# Designing a minibinder against a LuxR-type helix-turn-helix protein

A tyrosine sits on one helix of the target, an HTH luxR-type domain-containing protein from Actinomycetes. With a leucine and a phenylalanine, it forms a hydrophobic patch in an otherwise largely polar site.

The target sequence: MPRILRSHTGPRTEARPSVLTAQELQIAGLASRGLSNKQIGERLNLSHRTVSTHLYKIFPKLGIASRTELRAALDAGGPPSDGAGRDIS

The starting 88-residue minibinder: SAEEELAEMIGDFDGDLENLVDAIESPEEVEKLLRLMRRRLRILRRKVERLVAGNPELRRNFERYARSMYEFYEEKLKRKAAAMAAAQ

Structure prediction before any mutation:
């Protein structure tokens, strides 16, 4: 049983629900476990193209640059984003 | 729209990389297949240039996702090759 309660500091500012929709959370969760977009589509009855489109939109919502960051981002509830991805251009 | 066209190209690239990973027949092919995967990424970057030109945010989102997808399939290829080597 997962019991990593990141103890919210209180109910004071929990007005920021997940940046991701429920379906996006399902897709991101499976991707964080290493499933390919085809495998995710098979599980959720979506084409791999649809899954790919969702993941493409999910990354900027979470402010991440890598699939390996998905697990940490999902555990943290969405890190603050600063939009700094210029190194590859 | 440019974003929809980009998403379609990304989906095709995803399929291309998965097909290359699935095509491995021996562990010795890893370096060849990695070269083919890198070539596909270079081709994709060239094709998307007109869609992301003048749109730094779209270019950044594309590059983040494309790089992550490449790394995912690179790791999958190496794991598959290692499993094949262990079975021989």
């Amino acid at each position: 049983m997962p019991r990593i309660l990141r103890s919210h500091t209180g109910p004071r500012t929990e007005a920021r629900p997940s940046v991701l929709t429920a379906q996006e959370l399902q897709i991101a969760g499976l991707a964080s476990r290493g499933l390919s977009n085809k495998q995710i589509g098979e599980r959720l009855n979506l084409s791999h193209r649809t899954v790919s489109t969702h993941l493409y939109k999910i990354f900027p919502k979470l402010g991440i640059a890598s699939r390996t960051e998905l697990r940490a981002a999902l555990d943290a509830g969405g890190p603050p984003s600063d939009g700094a991805g210029r190194d590859i251009s | 729209s440019a974003e929809e066209e980009l998403a379609e190209m990304i989906g095709d690239f995803d399929g291309d990389l998965e097909n290359l990973v699935d095509a491995i027949e021996s562990p010795e092919e890893v370096e060849k297949l990695l070269r083919l995967m890198r070539r596909r990424l270079r081709i994709l970057r060239r094709k998307v240039e007109r869609l992301v030109a003048g749109n730094p945010e779209l270019r950044r989102n594309f590059e983040r996702y494309a790089r992550s997808m490449y790394e995912f399939y690179e790791e999958k290829l190496k794991r598959k090759a290692a499993a094949m080597a262990a079975a021989q």

The binder meets the target through helices 1 and 3. Every structure here is modelled, and every effect on binding is a computational judgment rather than a measurement. Each candidate makes replacements in the incumbent, the best binder so far, and is compared with it.

1. Should we expect L to Q at position 58, with N to R at position 61, to change binding? On helix 3, the leucine grazes target Y56, while the asparagine rests against target Y56 and P60. Predicted binding stays intact, and the incumbent remains. The arginine keeps both partners, and the glutamine gives up only a marginal contact.

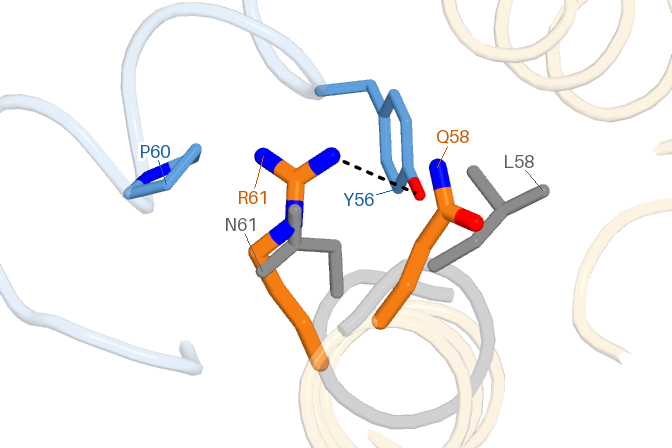
N to R at position 61 and L to Q at position 58 near target Y56 and P60, with old side chains gray, new ones orange and target residues blue. Throughout, dashed lines are the polar contacts of just the one model drawn; the description keeps to bonds found in a majority of the models.

2. Is L to E at position 6, where helix 1 brushes target Y56, enhancing, neutral or detrimental? Neutral, the prediction says. Glutamate lies against Y56 and hydrogen-bonds to it, but binder N61 leaves target P60, perhaps cancelling the gain.

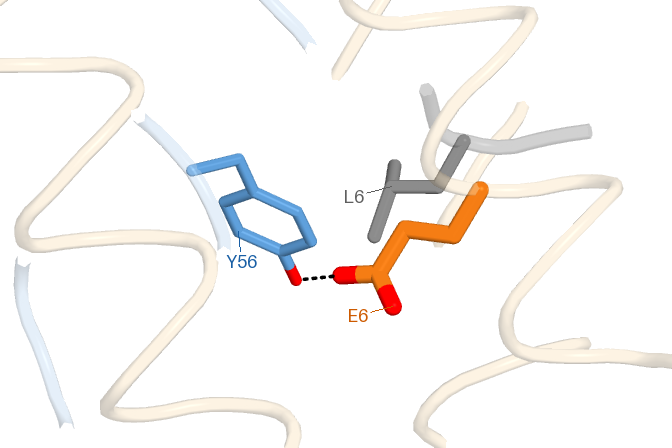
L to E at position 6, beside target Y56.

3. Does L to V at position 58, with F to L at position 72, make a stronger or weaker binder? The old leucine skims target Y56, and the ring on helix 3 covers target G34, S36 and R67. Neither: it is predicted about on par and is not kept. Both positions largely lose contact, but the binder shifts, and new bonds from its E18 to target K38 and H48 may compensate.

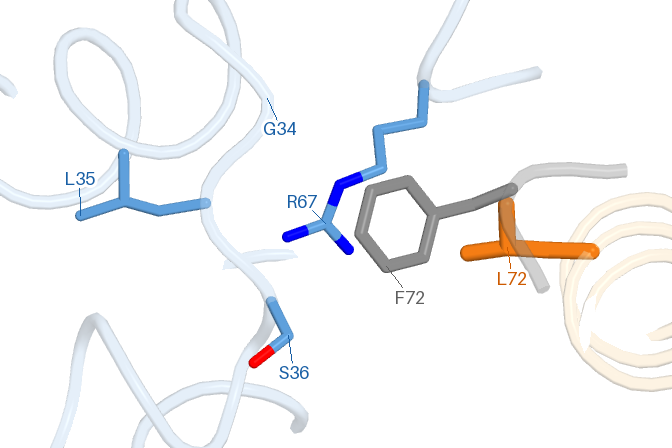
F to L at position 72, with target G34, L35, S36 and R67.

4. Will L to A at position 6, trimming a leucine that grazes target Y56, leave binding intact? Predicted binding changes for the better, making this the incumbent. Alanine also only grazes Y56, but binder A7 now settles against that ring. The smaller side chain may let helix 1 sit more snugly.

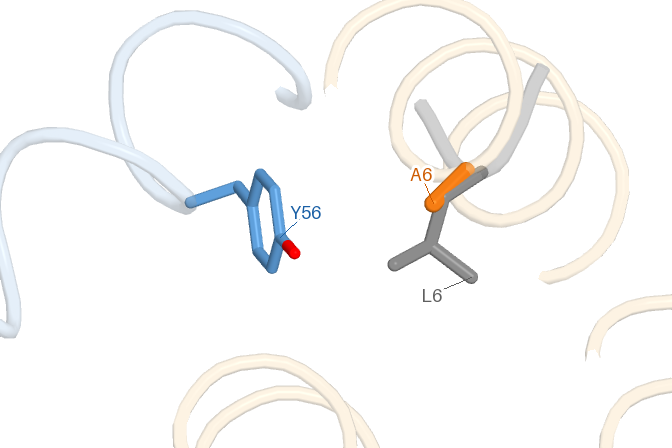
L to A at position 6, beside target Y56.

5. How should we classify M to E at position 69, a helix 3 residue in faint contact with target N37 and S52? As strongly enhancing in the model, and it is carried forward. Glutamate forms a salt bridge with target R67, while binder E18 and N19 gain hydrogen bonds to target K38 and binder Y73 meets target S36. Pairing opposite charges probably helps seat both helices.

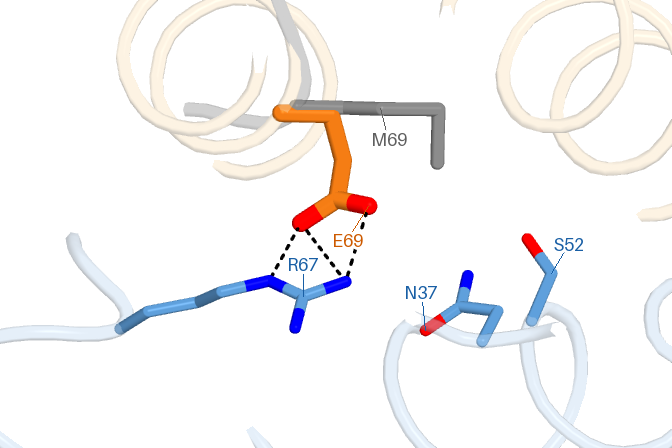
M to E at position 69, with target N37, S52 and R67.

6. Is the binder stronger or weaker with F to L at position 72 alone, removing the ring over target G34, S36 and R67? Far weaker, by prediction. Leucine reaches only R67, and binder E18 loses its hydrogen bond to the backbone of target K38. Candidate 3 may tolerate this replacement because it shifts and finds other contacts; the present arrangement seems to need the broad ring.

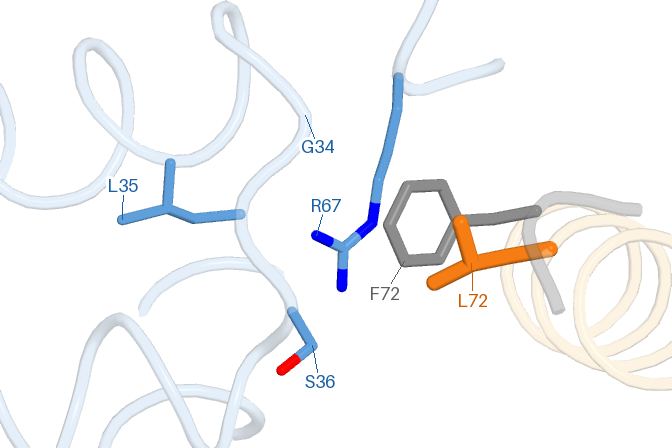
F to L at position 72, near target G34, L35, S36 and R67.

7. Should E to Y at position 4, a helix 1 site with no lasting target contact, alter binding? Computed binding is essentially unchanged. Tyrosine finds no steady partner either, and although binder D22 gains a salt bridge with target K38, the incumbent stands.

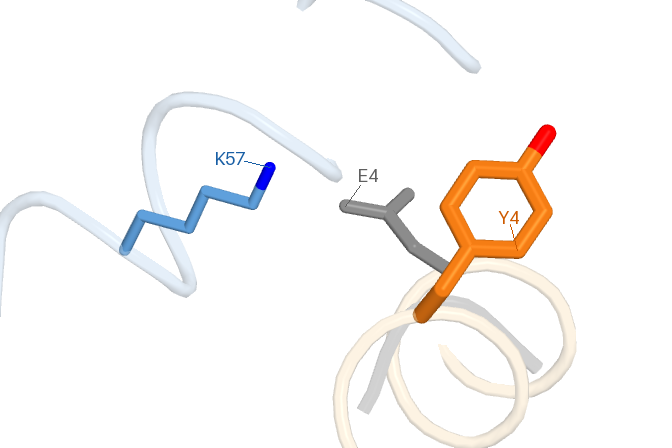
E to Y at position 4, with target K57.

8. Does R to Q at position 79, where helix 3 has no firm hold on the target, help, hurt or do neither? The predicted effect is neutral. The bridge from binder D22 to target K38 appears again, but glutamine stays unengaged, suggesting that the charge at position 79 matters little.

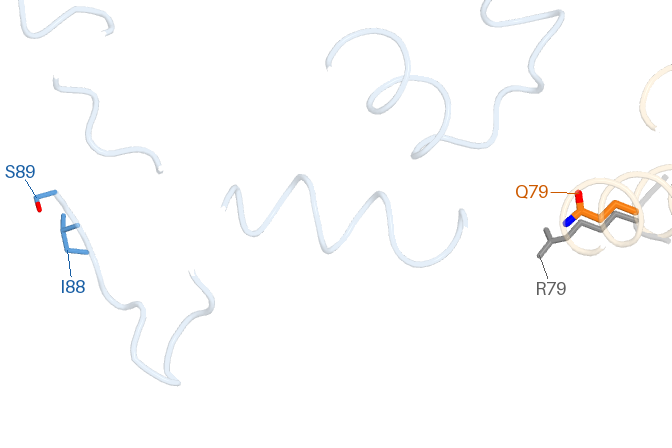
R to Q at position 79, with target I88 and S89.

9. Does D to Q at position 14 strengthen or weaken binding? This helix 1 aspartate hydrogen-bonds to target N37 and S52 and nestles against S52. The candidate is predicted to be much weaker. Glutamine bonds to the same partners but loses the close fit on S52, so its extra length may be hard to accommodate.

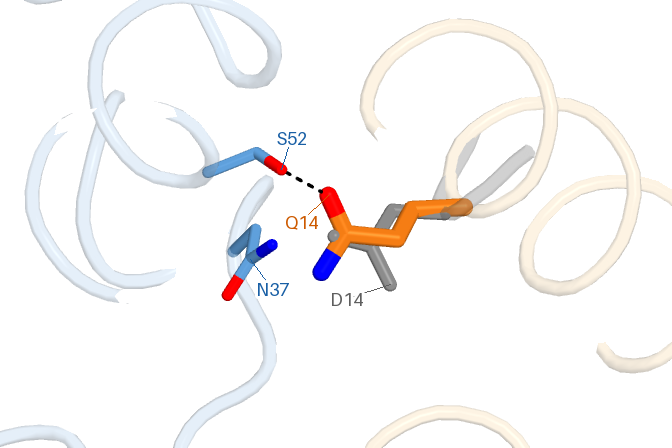
D to Q at position 14, with target N37 and S52.

10. Would A in the same place change binding, given that D to A at position 14 removes those hydrogen bonds to target N37 and S52? Modelled binding stays intact, and the incumbent keeps its aspartate. Alanine scarcely reaches either residue, but binder Y65 now bonds to S52 and binder E69 to N37. A small residue apparently leaves room for neighbours to take over.

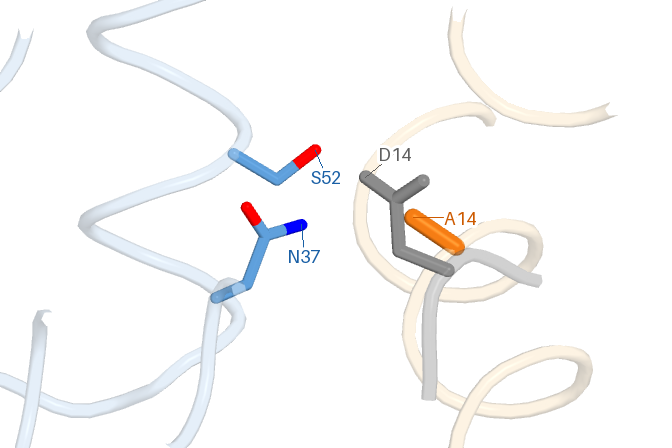
D to A at position 14, with target N37 and S52.

11. Is G to A at position 11, with Y to F at position 65, enhancing, neutral or detrimental? The helix 1 glycine skims target H48, R49 and S52, while the helix 3 tyrosine lies on target L55, Y56 and F59. Enhancing, as computed, and both replacements join the incumbent. Alanine rests on R49, phenylalanine keeps the hydrophobic contacts, and binder D22 and K76 gain contacts with target K38 and S36, respectively. Alanine may steady the helix, and a ring without a hydroxyl may be easier to bury, but neither is tested alone.

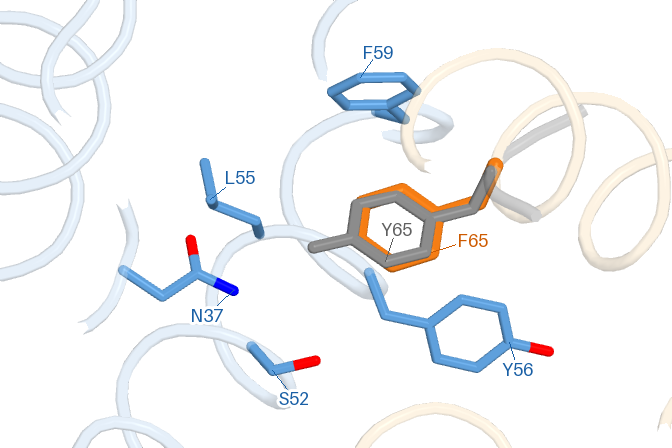
Y to F at position 65, with target N37, S52, L55, Y56 and F59.

12. Is the candidate with K to R at position 76 stronger or weaker? The helix 3 lysine bonds to the backbone of target G34 and leans on target S36. Neither, with predicted binding about level. Arginine keeps the backbone bond and exchanges the S36 contact for a hydrogen bond to target Q39, seemingly an even trade.

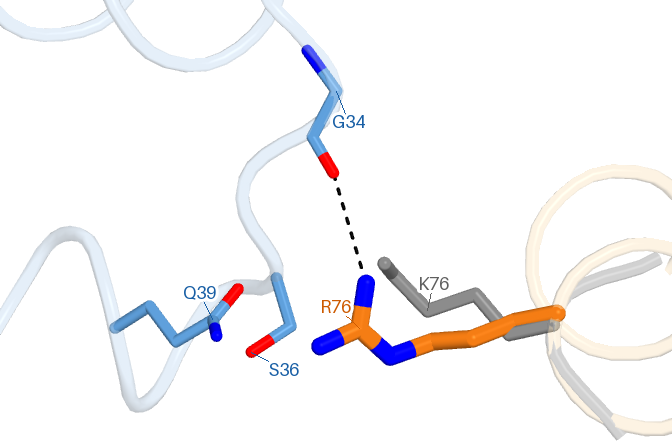
K to R at position 76, with target G34, S36 and Q39.

13. Should we expect a change from A to G at position 7 with F to R at position 65? The alanine touches target Y56, and the phenylalanine covers target L55, Y56 and F59. Yes, predicted binding is far worse. Glycine hardly reaches Y56, while arginine still spans the patch and bonds to the backbone of target S52. Binder N19, N61 and Y73 lose contacts. A charge on a greasy surface, a looser helix or both could be responsible.

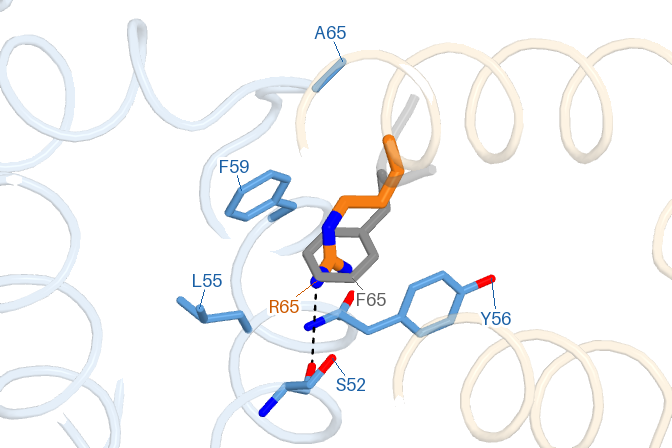
F to R at position 65, with target S52, L55, Y56, F59 and A65.

14. What is the effect of E to M at position 69, replacing the salt-bridge partner of target R67? Detrimental, in the prediction. Methionine only brushes target N37 and S52, and binder D14, E18 and N19 lose hydrogen bonds. This reversal of candidate 5 supports the idea that the charge pair organizes the surrounding interface.

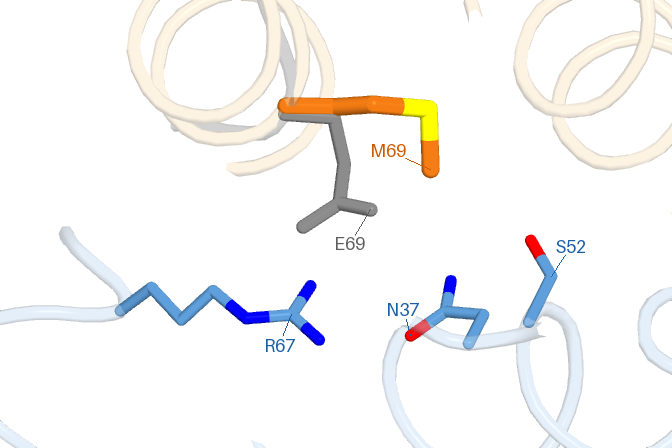
E to M at position 69, with target N37, S52 and R67.

15. Does I to A at position 10, with D to H at position 14, bind more strongly or more weakly? The helix 1 isoleucine presses on target Y56, and the aspartate bonds to target N37 and S52. More weakly, the model predicts. Histidine keeps those bonds, but alanine barely reaches Y56, and binder N19 and N61 lose contacts. Bulk at position 14 would fit the glutamine result, though lost packing at position 10 may contribute.

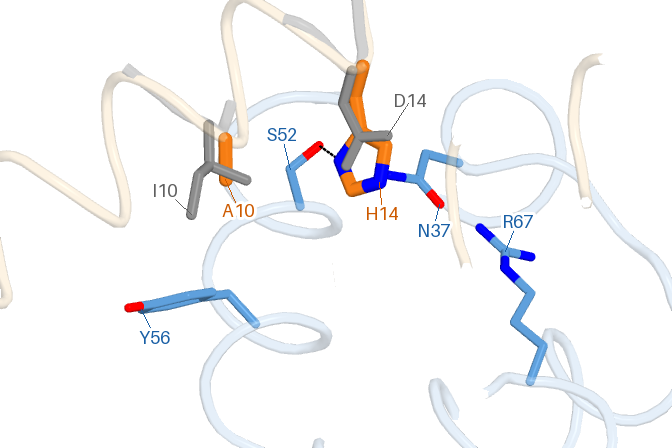
D to H at position 14 and I to A at position 10, with target N37, S52, Y56 and R67.

16. Will I to V at position 10, shortening the side chain against target Y56, change binding? Predicted binding stays intact, and the incumbent holds. Valine leaves Y56 and only grazes target S52, suggesting that the isoleucine's contact is dispensable.

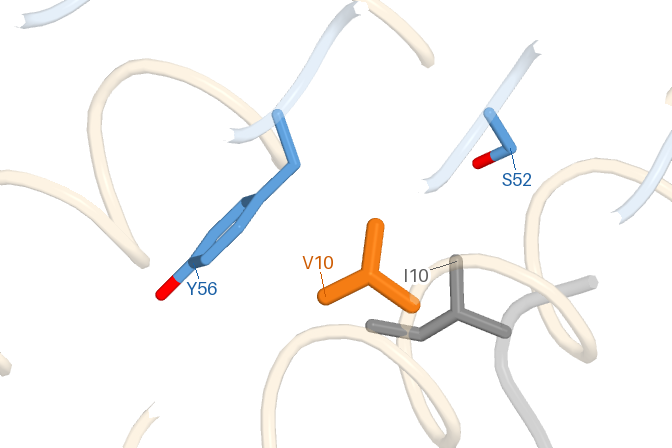
I to V at position 10, with target S52 and Y56.

The best design overall is candidate 11, with a confidently modelled interface and far better predicted binding than the start. It carries L to A at position 6, G to A at position 11, Y to F at position 65 and M to E at position 69.

Its sequence: SAEEEAAEMIADFDGDLENLVDAIESPEEVEKLLRLMRRRLRILRRKVERLVAGNPELRRNFERFARSEYEFYEEKLKRKAAAMAAAQ

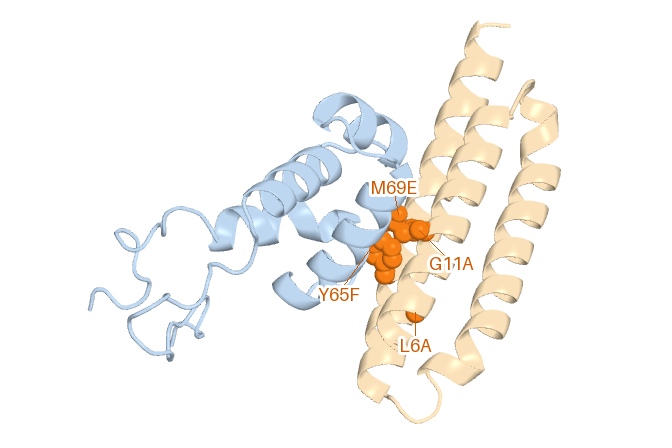
The final complex, with the target pale blue, the binder pale orange and side chains that differ from the start as orange spheres.

Against this target, the predictions favor a helix 3 with glutamate at position 69 to pair with target R67, phenylalanine at 72 over target G34, S36 and R67, and an uncharged ring at 65 on target L55, Y56 and F59. On helix 1 they favor compact side chains: alanine at 6, aspartate or alanine at 14 facing target N37 and S52, and possibly alanine at 7 and 11, each tested only alongside another replacement. Binder D12 pairs with target R49, and binder E18, N19 and D22 gather around target K38, though none of these is varied.

The predictions argue against lengthening position 14, removing the charge at 69 or shrinking the ring at 72 once that charge is in place. They also disfavor arginine at 65 combined with glycine at 7. An added hydrogen bond or salt bridge does not by itself ensure better predicted binding; the side chain's size and its fit with its neighbours appear to matter too.